Substitutions in a nanobody modelled against RsfS

A tryptophan on a helix of RsfS, the ribosomal silencing factor from Cytophagia, presents its broad ring to the nanobody examined here. Every structure and every change in binding below is a prediction, not a measurement.

The target sequence is: MKEKNQLVNSKKLSNIIAKSMKDKKAKEVSIINLEKIKNSICDYFVICSGNSGIQIDSIAENIEKKVFENTNEKPWKKEGEFNKEWLILDFVNVVAHIFLKEKRYHYNLDKLWGDGNNIIEK

The nanobody starts as: QVQLQESGGGLVQPGGSLRLSCAASGSILNALILGWYRQDPGKGRELVALISSVGGTNYAGSVKGRFTISRDNAKNTVYLEMSSLKPEDTAVYYCNAVKSISRYSVGEFWGQGTQVTVSS

Here is the predicted structure of the unmutated complex.
């Protein structure tokens, strides 16, 4: 209840996140629409790749900043950054995933979470 | 915490079939990625198959068309259906889950493995 009442449109939020990723030179930025998936944990994934742990942190910080500026949602704390190869920022109905490129390649995420019709490449 | 337990391994003749199961102690409904890996003695683990939260799959080239990964969320179980088995498929097979452990991180969980041996 609380989280739904505080949310901007999930599609709009996903686009803000994707733009924030591109601002920091993230690669392979994709938005995956999960709205029609039964029992999905959220409405959208926004996925990108970075070249280093330092860039991944910079991308994450920019996402937090831009989301707050555009939606007035409070910044999330970055607790539990145990592996700088895959970082998640959870905005409830939209979840950002920031991967080191090699880790993303291992999983081939667009194939795993997309079906070719629900992926928007940016 | 998620605990994974594989079963269904064994000895089978070339051309045979096996079904591996992986029981999870918690819900796999929110797992981001579930998978099967395998390992020969003295070598690293190699990917066999992955399945996502939305049902998408990915297979190693060496098993494509012969192996099928699936999930049963109600039973919290992941399966690997193996057919047309070859001696080169002999390995310890491990179940793997990648799951959100907090709103900022993922955890990776492994089972203890089940032996599959393909020989005449």
């Amino acid at each position: 209840m609380k989280e739904k009442n505080q949310l901007v449109n999930s599609k709009k939020l996903s686009n803000i996140i994707a733009k924030s990723m591109k601002d920091k030179k993230a690669k392979e930025v994709s938005i995956i629409n999960l709205e029609k998936i039964k029992n999905s944990i959220c409405d959208y994934f926004v996925i990108c790749s970075g070249n280093s742990g330092i860039q991944i942190d910079s991308i994450a910080e920019n996402i937090e900043k831009k989301v707050f500026e555009n939606t007035n949602e409070k910044p999330w704390k970055k607790e539990g950054e145990f592996n700088k190869e895959w970082l998640i920022l959870d905005f409830v109905n939209v979840v950002a995933h920031i991967f080191l490129k090699e880790k993303r390649y291992h999983y081939n995420l667009d194939k795993l979470w997309g079906d070719g019709n629900n992926i928007i490449e940016k | 915490q998620v605990q994974l337990q594989e079963s269904g391994g064994g000895l089978v003749q070339p051309g045979g079939s096996l079904r591996l199961s992986c029981a999870a102690s918690g819900s796999i409904l929110n797992a981001l990625i579930l998978g099967w890996y395998r390992q020969d003695p003295g070598k690293g683990r190699e990917l066999v198959a992955l399945i996502s939260s939305v049902g998408g799959t990915n297979y190693a080239g060496s098993v494509k068309g012969r192996f099928t990964i699936s999930r049963d969320n109600a039973k919290n179980t992941v399966y690997l259906e193996m057919s047309s088995l070859k001696p080169e498929d002999t390995a310890v097979y491990y179940c793997n889950a990648v799951k959100s452990i907090s709103r900022y991180s993922v955890g990776e969980f492994w089972g203890q493995g089940t032996q599959v041996t393909v020989s005449s």

Numbering is sequential along each chain and follows no antibody scheme. Substituted residues always belong to the nanobody, whose binding loops are CDR1, CDR2 and CDR3, and the residues they touch belong to the target. Each variant is made from the running best, initially the starting design, and its substitutions are kept only if it scores higher.

The first variant changes serine 52 to asparagine and valine 54 to isoleucine in CDR2. Ser52 hydrogen-bonds to the backbone of target Leu112 and rests against Leu112 and Trp113, while Val54 touches Ile37 and Trp113. The variant scores about level with the running best, which stays. Both new residues keep these contacts, suggesting room for modestly larger side chains of similar chemistry.

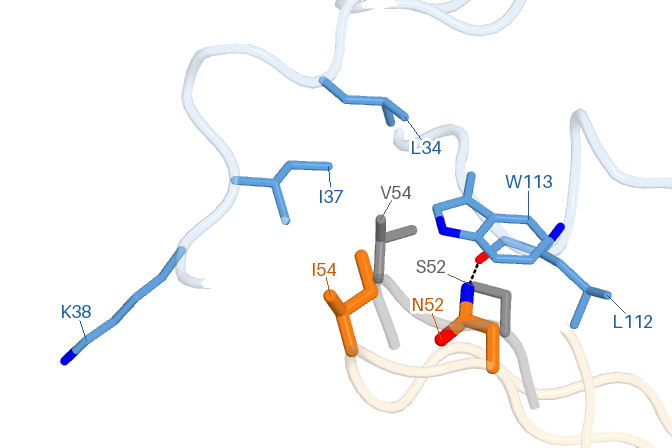
Serine 52 to asparagine and valine 54 to isoleucine, old side chains gray and new orange, with target Ile37, Leu112 and Trp113 in blue. Only one of the repeated predictions is pictured each time, with dashes for its possible hydrogen bonds; some don't hold up in repeat predictions, and the text doesn't count them.

Next come serine 52 to valine and glycine 56 to leucine. Ser52 bonds to target Leu112, while Gly56 only grazes Lys111 and Leu112. This pair scores below the running best. No reliable pose emerges, but valine's side chain cannot hydrogen-bond, and leucine may restrict a loop that glycine leaves flexible.

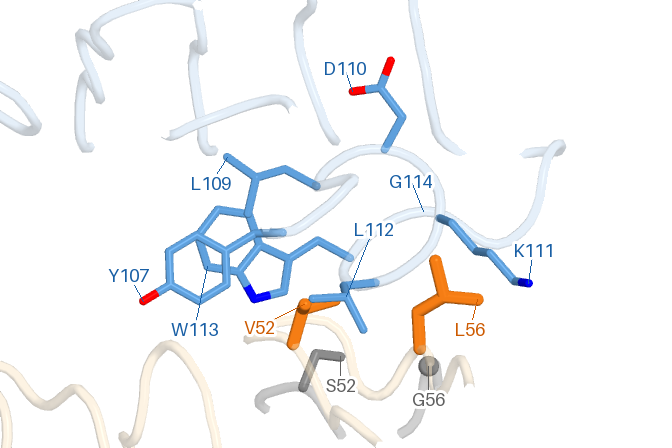
Serine 52 to valine and glycine 56 to leucine, overlaid on the earlier pose near target Lys111, Leu112 and Trp113.

In CDR3, a variant changes valine 98 to glutamate and tyrosine 104 to lysine. Val98 sits against target Trp86 and Tyr107; Tyr104 lies along Trp76, Lys77, Lys78 and Leu89, hydrogen-bonding to the Lys77 backbone. The result is inferior by the score. Its placement is uncertain, though burying a carboxylate among aromatic rings could be costly, as could setting a lysine beside other lysines.

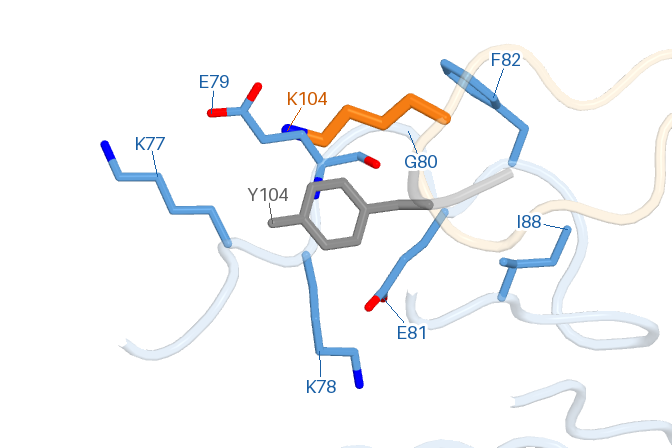
Tyrosine 104 to lysine, overlaid on the earlier pose near target Lys77 and Lys78.

Leucine 50 to phenylalanine comes with valine 106 to phenylalanine. Leu50 contacts target Tyr107 and Leu112, and Val106 contacts Trp86 and Ile88. The variant scores below the running best and has no dependable pose. Both positions remain hydrophobic, so size or shape is the likelier problem.

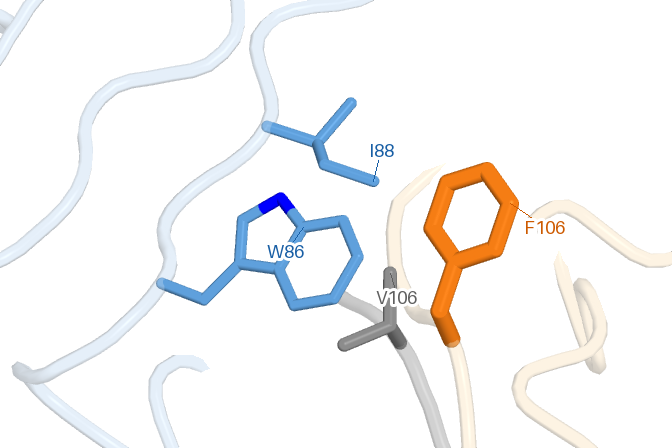
Valine 106 to phenylalanine, overlaid on the earlier pose near target Trp86 and Ile88.

Serine 52 to tyrosine and tyrosine 104 to histidine replace the residues bonded to the target backbone at Leu112 and Lys77, respectively. By the score, this design is inferior. With the geometry unresolved, crowding at 52 and a smaller ring at 104 are both plausible causes.

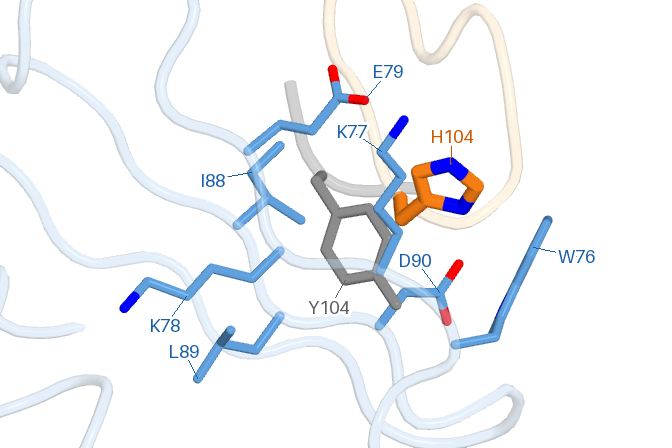
Tyrosine 104 to histidine, with target Trp76, Lys77 and Leu89.

Another CDR3 variant changes isoleucine 101 to valine and serine 105 to tyrosine. Ile101 has no persistent target contact, and Ser105 just brushes Phe82 and Ile88. It scores far above the running best and takes its place. Tyr105 lies against target Gly80, Glu81, Phe82 and Leu87 and hydrogen-bonds to the Glu81 backbone. Elsewhere, nanobody Ile33 replaces Leu32 against target Trp113, and nanobody Val54 reaches target Ser40. The new ring probably helps by covering surface that serine leaves open, although this variant cannot separate the two substitutions.

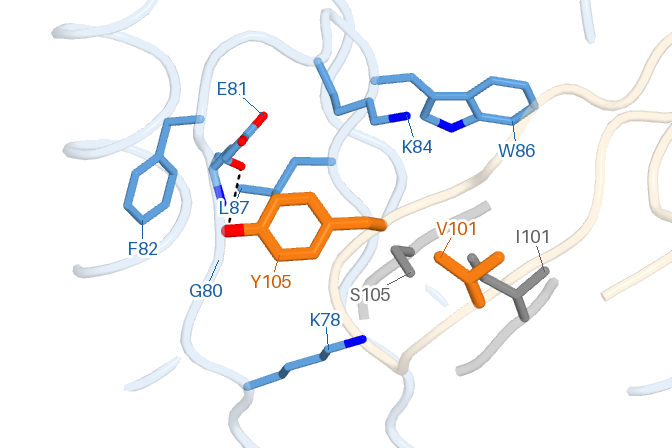
Serine 105 to tyrosine and isoleucine 101 to valine, with target Gly80, Glu81, Phe82 and Leu87.

On this background come arginine 103 to tyrosine and tyrosine 105 to arginine. Arg103 touches target Trp76 and Asp90, and Tyr105 covers the patch around Phe82. The variant scores far below the running best. Tyr103 keeps those neighbours and adds Leu89, while Arg105 bonds to the backbones of Glu79 and Glu81 but leaves Phe82 and Leu87. Polar contacts may be a poor exchange for aromatic packing here, though nanobody Tyr104 also loses a backbone hydrogen bond to target Ile88.

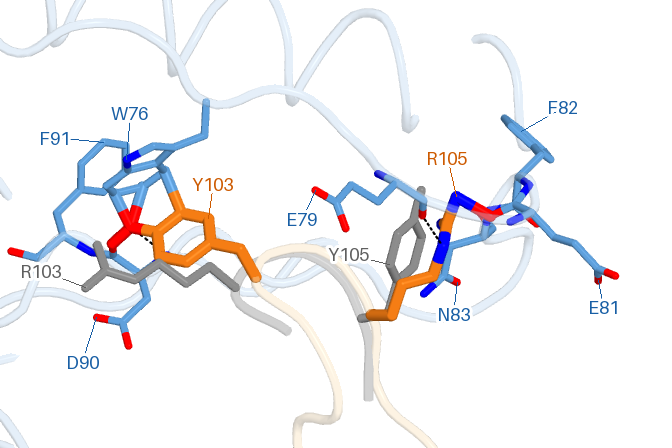
Arginine 103 to tyrosine and tyrosine 105 to arginine, with target Trp76, Glu81, Phe82 and Asp90.

The next pair is serine 52 to glutamate and tyrosine 104 to aspartate. Ser52 still bonds to target Leu112; Tyr104 now spans Pro75 through Lys78 and Leu89, bonding to the backbones of Trp76, Lys77 and Ile88. The design is far inferior by the score. It cannot be placed reliably, but lost ring packing and the cost of burying charge could each contribute.

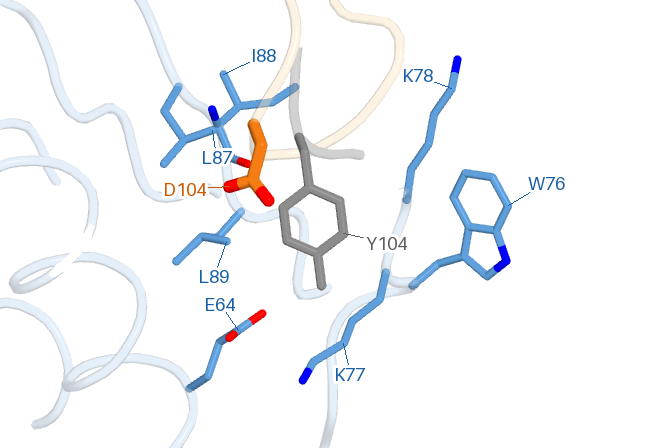
Tyrosine 104 to aspartate, overlaid on the earlier pose near target Trp76, Lys77 and Leu89.

Leucine 50 to valine accompanies serine 102 to glutamine. Leu50 meets target Tyr107 and Leu112, whereas Ser102 has no regular partner. This variant scores far below the running best, with no trustworthy pose. Valine may fall short of the helix; together with the phenylalanine variant, this hints that position 50 suits leucine's particular shape.

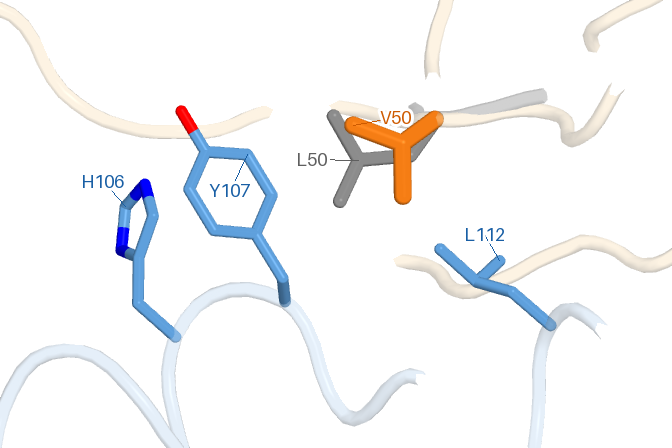
Leucine 50 to valine, with target His106, Tyr107 and Leu112.

Serine 52 to threonine and tyrosine 104 to phenylalanine revisit the contacts around target Leu112 and Lys77. The score falls far below that of the running best. The pose is uncertain, so either small change could be responsible: threonine's branching methyl may crowd the helix, and phenylalanine lacks tyrosine's hydrogen-bonding hydroxyl.

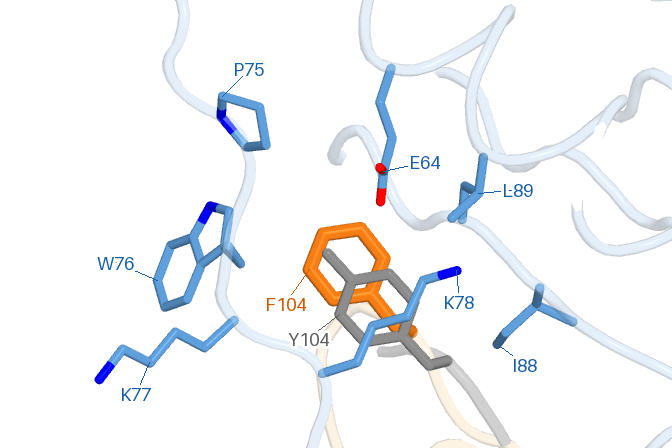
Tyrosine 104 to phenylalanine, with target Pro75, Trp76 and Lys77.

Isoleucine 33 to tryptophan, in CDR1, is paired with valine 54 to threonine. Ile33 nestles among target Trp86, Tyr107, Leu112 and Trp113, and Val54 touches Ile37, Ser40 and Trp113. The pair is far inferior by the score and yields no convincing complex. Tryptophan may overfill the hollow, while threonine brings a hydroxyl to a largely nonpolar contact.

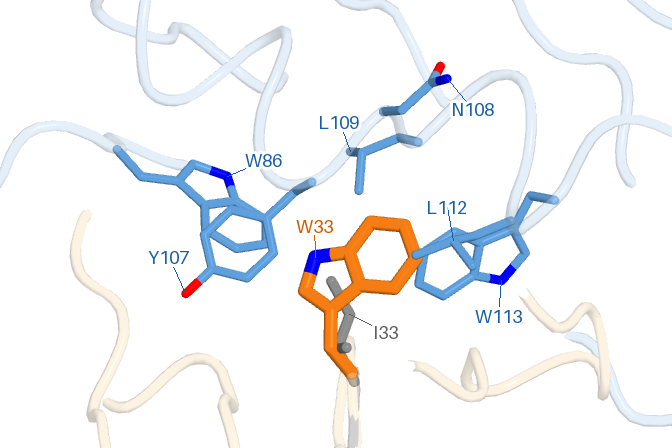
Isoleucine 33 to tryptophan, overlaid on the earlier pose near target Trp86, Tyr107 and Trp113.

Leucine 29 to glutamate in CDR1 and lysine 99 to methionine in CDR3 replace residues with no lasting target contact. The variant scores above the running best, and both substitutions are carried forward. Neither new residue settles against the target, so the contacts do not explain the gain.

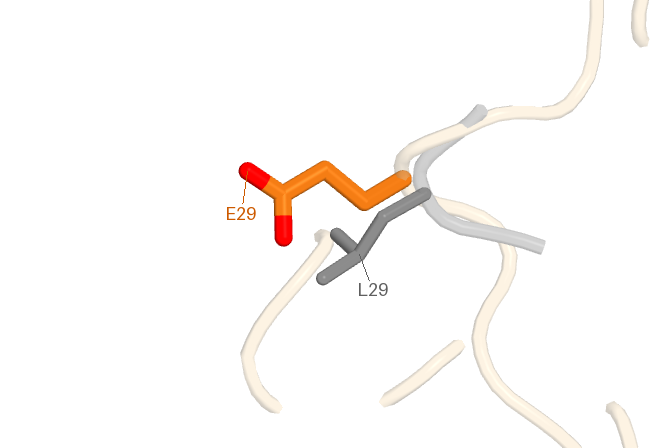
Leucine 29 to glutamate, with no target residue near enough to draw.

Isoleucine 33 to glycine and serine 52 to arginine alter two residues that both touch target Leu112 and Trp113. This design scores far below the running best. No pose is well supported, but glycine would probably leave a hydrophobic cavity, and arginine may be too long for serine's place.

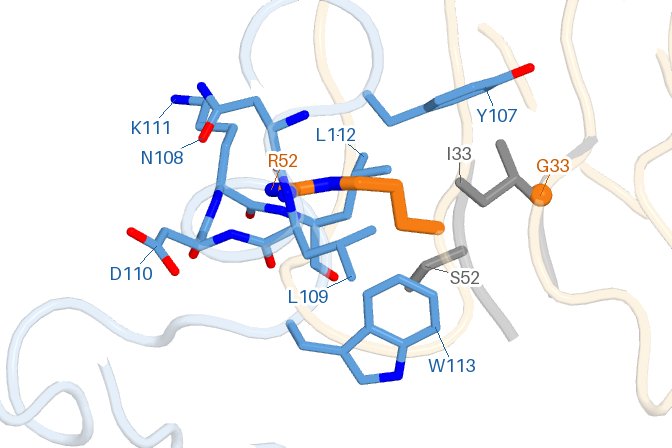
Isoleucine 33 to glycine and serine 52 to arginine, overlaid on the earlier pose near target Tyr107, Leu112 and Trp113.

Serine 52 to asparagine returns, now with tyrosine 105 to serine. Ser52 bonds to target Leu112, and Tyr105 in the current model rests on Phe82. By the score, the variant is far inferior. Asn52 preserves the hydrogen bond, Ser105 only skims Glu81 and Ile88, and nanobody Leu50 loses contact with target Leu112. Since asparagine is tolerated in the first variant and Val101 is still present, the likeliest reading is that Tyr105 accounts for both this loss and the earlier large gain.

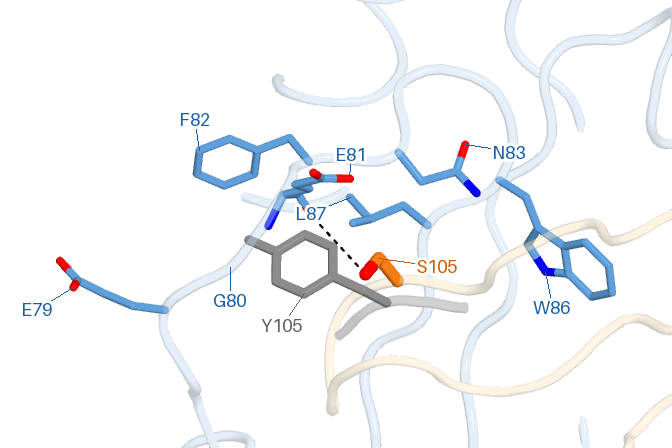
Tyrosine 105 to serine, with target Glu81, Phe82 and Leu87.

Leucine 32 to tryptophan comes with glycine 56 to leucine. Leu32 lies at the fringe of target Trp86 and Trp113, and Gly56 grazes Leu112. The result scores far below the running best. Yet Trp32 contacts target Ile41, Trp86, Ile88, His97 and Trp113, Leu56 meets Leu112 and Trp113, and nanobody Glu108 gains a salt bridge to target Lys103. These additions leave the drop unexplained: more contact need not mean stronger predicted binding.

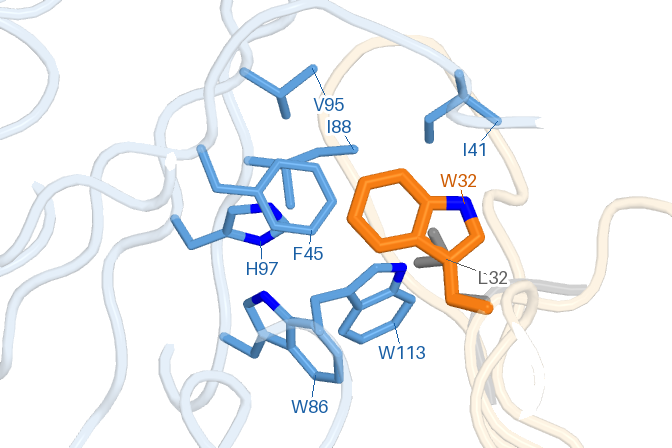
Leucine 32 to tryptophan, with target Ile41, Trp86, His97 and Trp113.

Valine 54 to tryptophan and glycine 56 to tryptophan change CDR2, where Val54 meets target Ile37, Ser40 and Trp113 and Gly56 lies near Leu112. The variant is far inferior by the score. Its placement is unresolved, and the loop may be unable to accommodate such large rings or the loss of glycine.

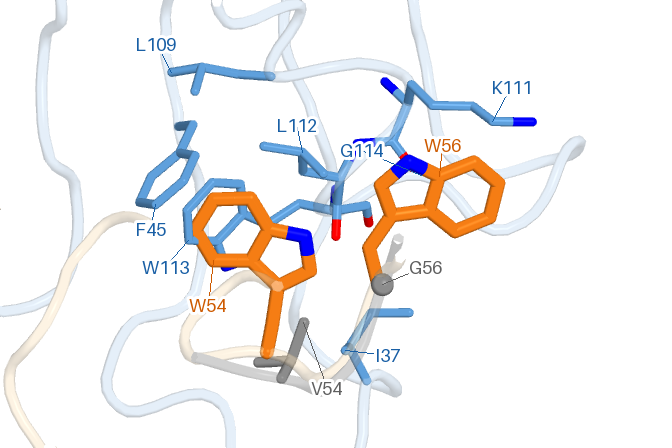
Valine 54 to tryptophan and glycine 56 to tryptophan, overlaid on the earlier pose near target Ile37, Leu112 and Trp113.

The best design overall carries leucine 29 to glutamate, lysine 99 to methionine, isoleucine 101 to valine and serine 105 to tyrosine. It scores far above the starting design, and its interface is predicted with moderate confidence.

Its sequence is: QVQLQESGGGLVQPGGSLRLSCAASGSIENALILGWYRQDPGKGRELVALISSVGGTNYAGSVKGRFTISRDNAKNTVYLEMSSLKPEDTAVYYCNAVMSVSRYYVGEFWGQGTQVTVSS

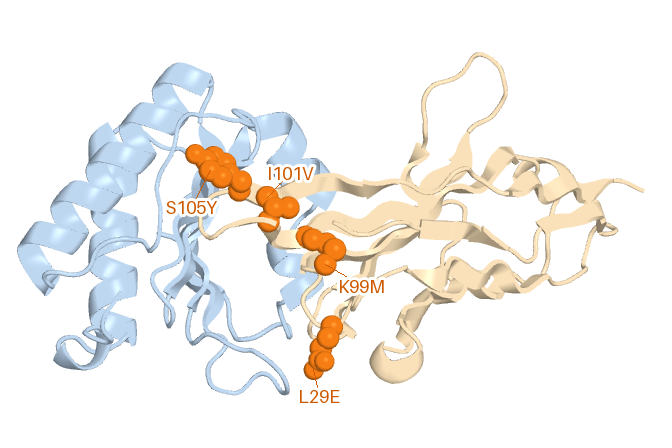
The final complex, target pale blue and nanobody pale orange, with side chains that differ from the start as orange spheres.

The predictions favor a binder that covers the target's hydrophobic patch of Trp86, Tyr107, Leu112 and Trp113 with medium-sized aliphatic side chains, here Ile33, Leu50, Val54, Val98 and Val106. They favor serine at binder position 52 to bond with the target's Leu112 backbone, with asparagine apparently tolerated. In CDR3 they favor two tyrosines: Tyr104 along target Trp76 to Lys78, and Tyr105 against target Phe82, the best-supported improvement.

The changes to avoid, by these predictions, are large rings in the hydrophobic patch, shorter side chains at binder positions 33 and 50, charge at 52, 98, 104 or 105, and bulk in place of Gly56. Because every substitution comes paired with another, each of these preferences remains an inference.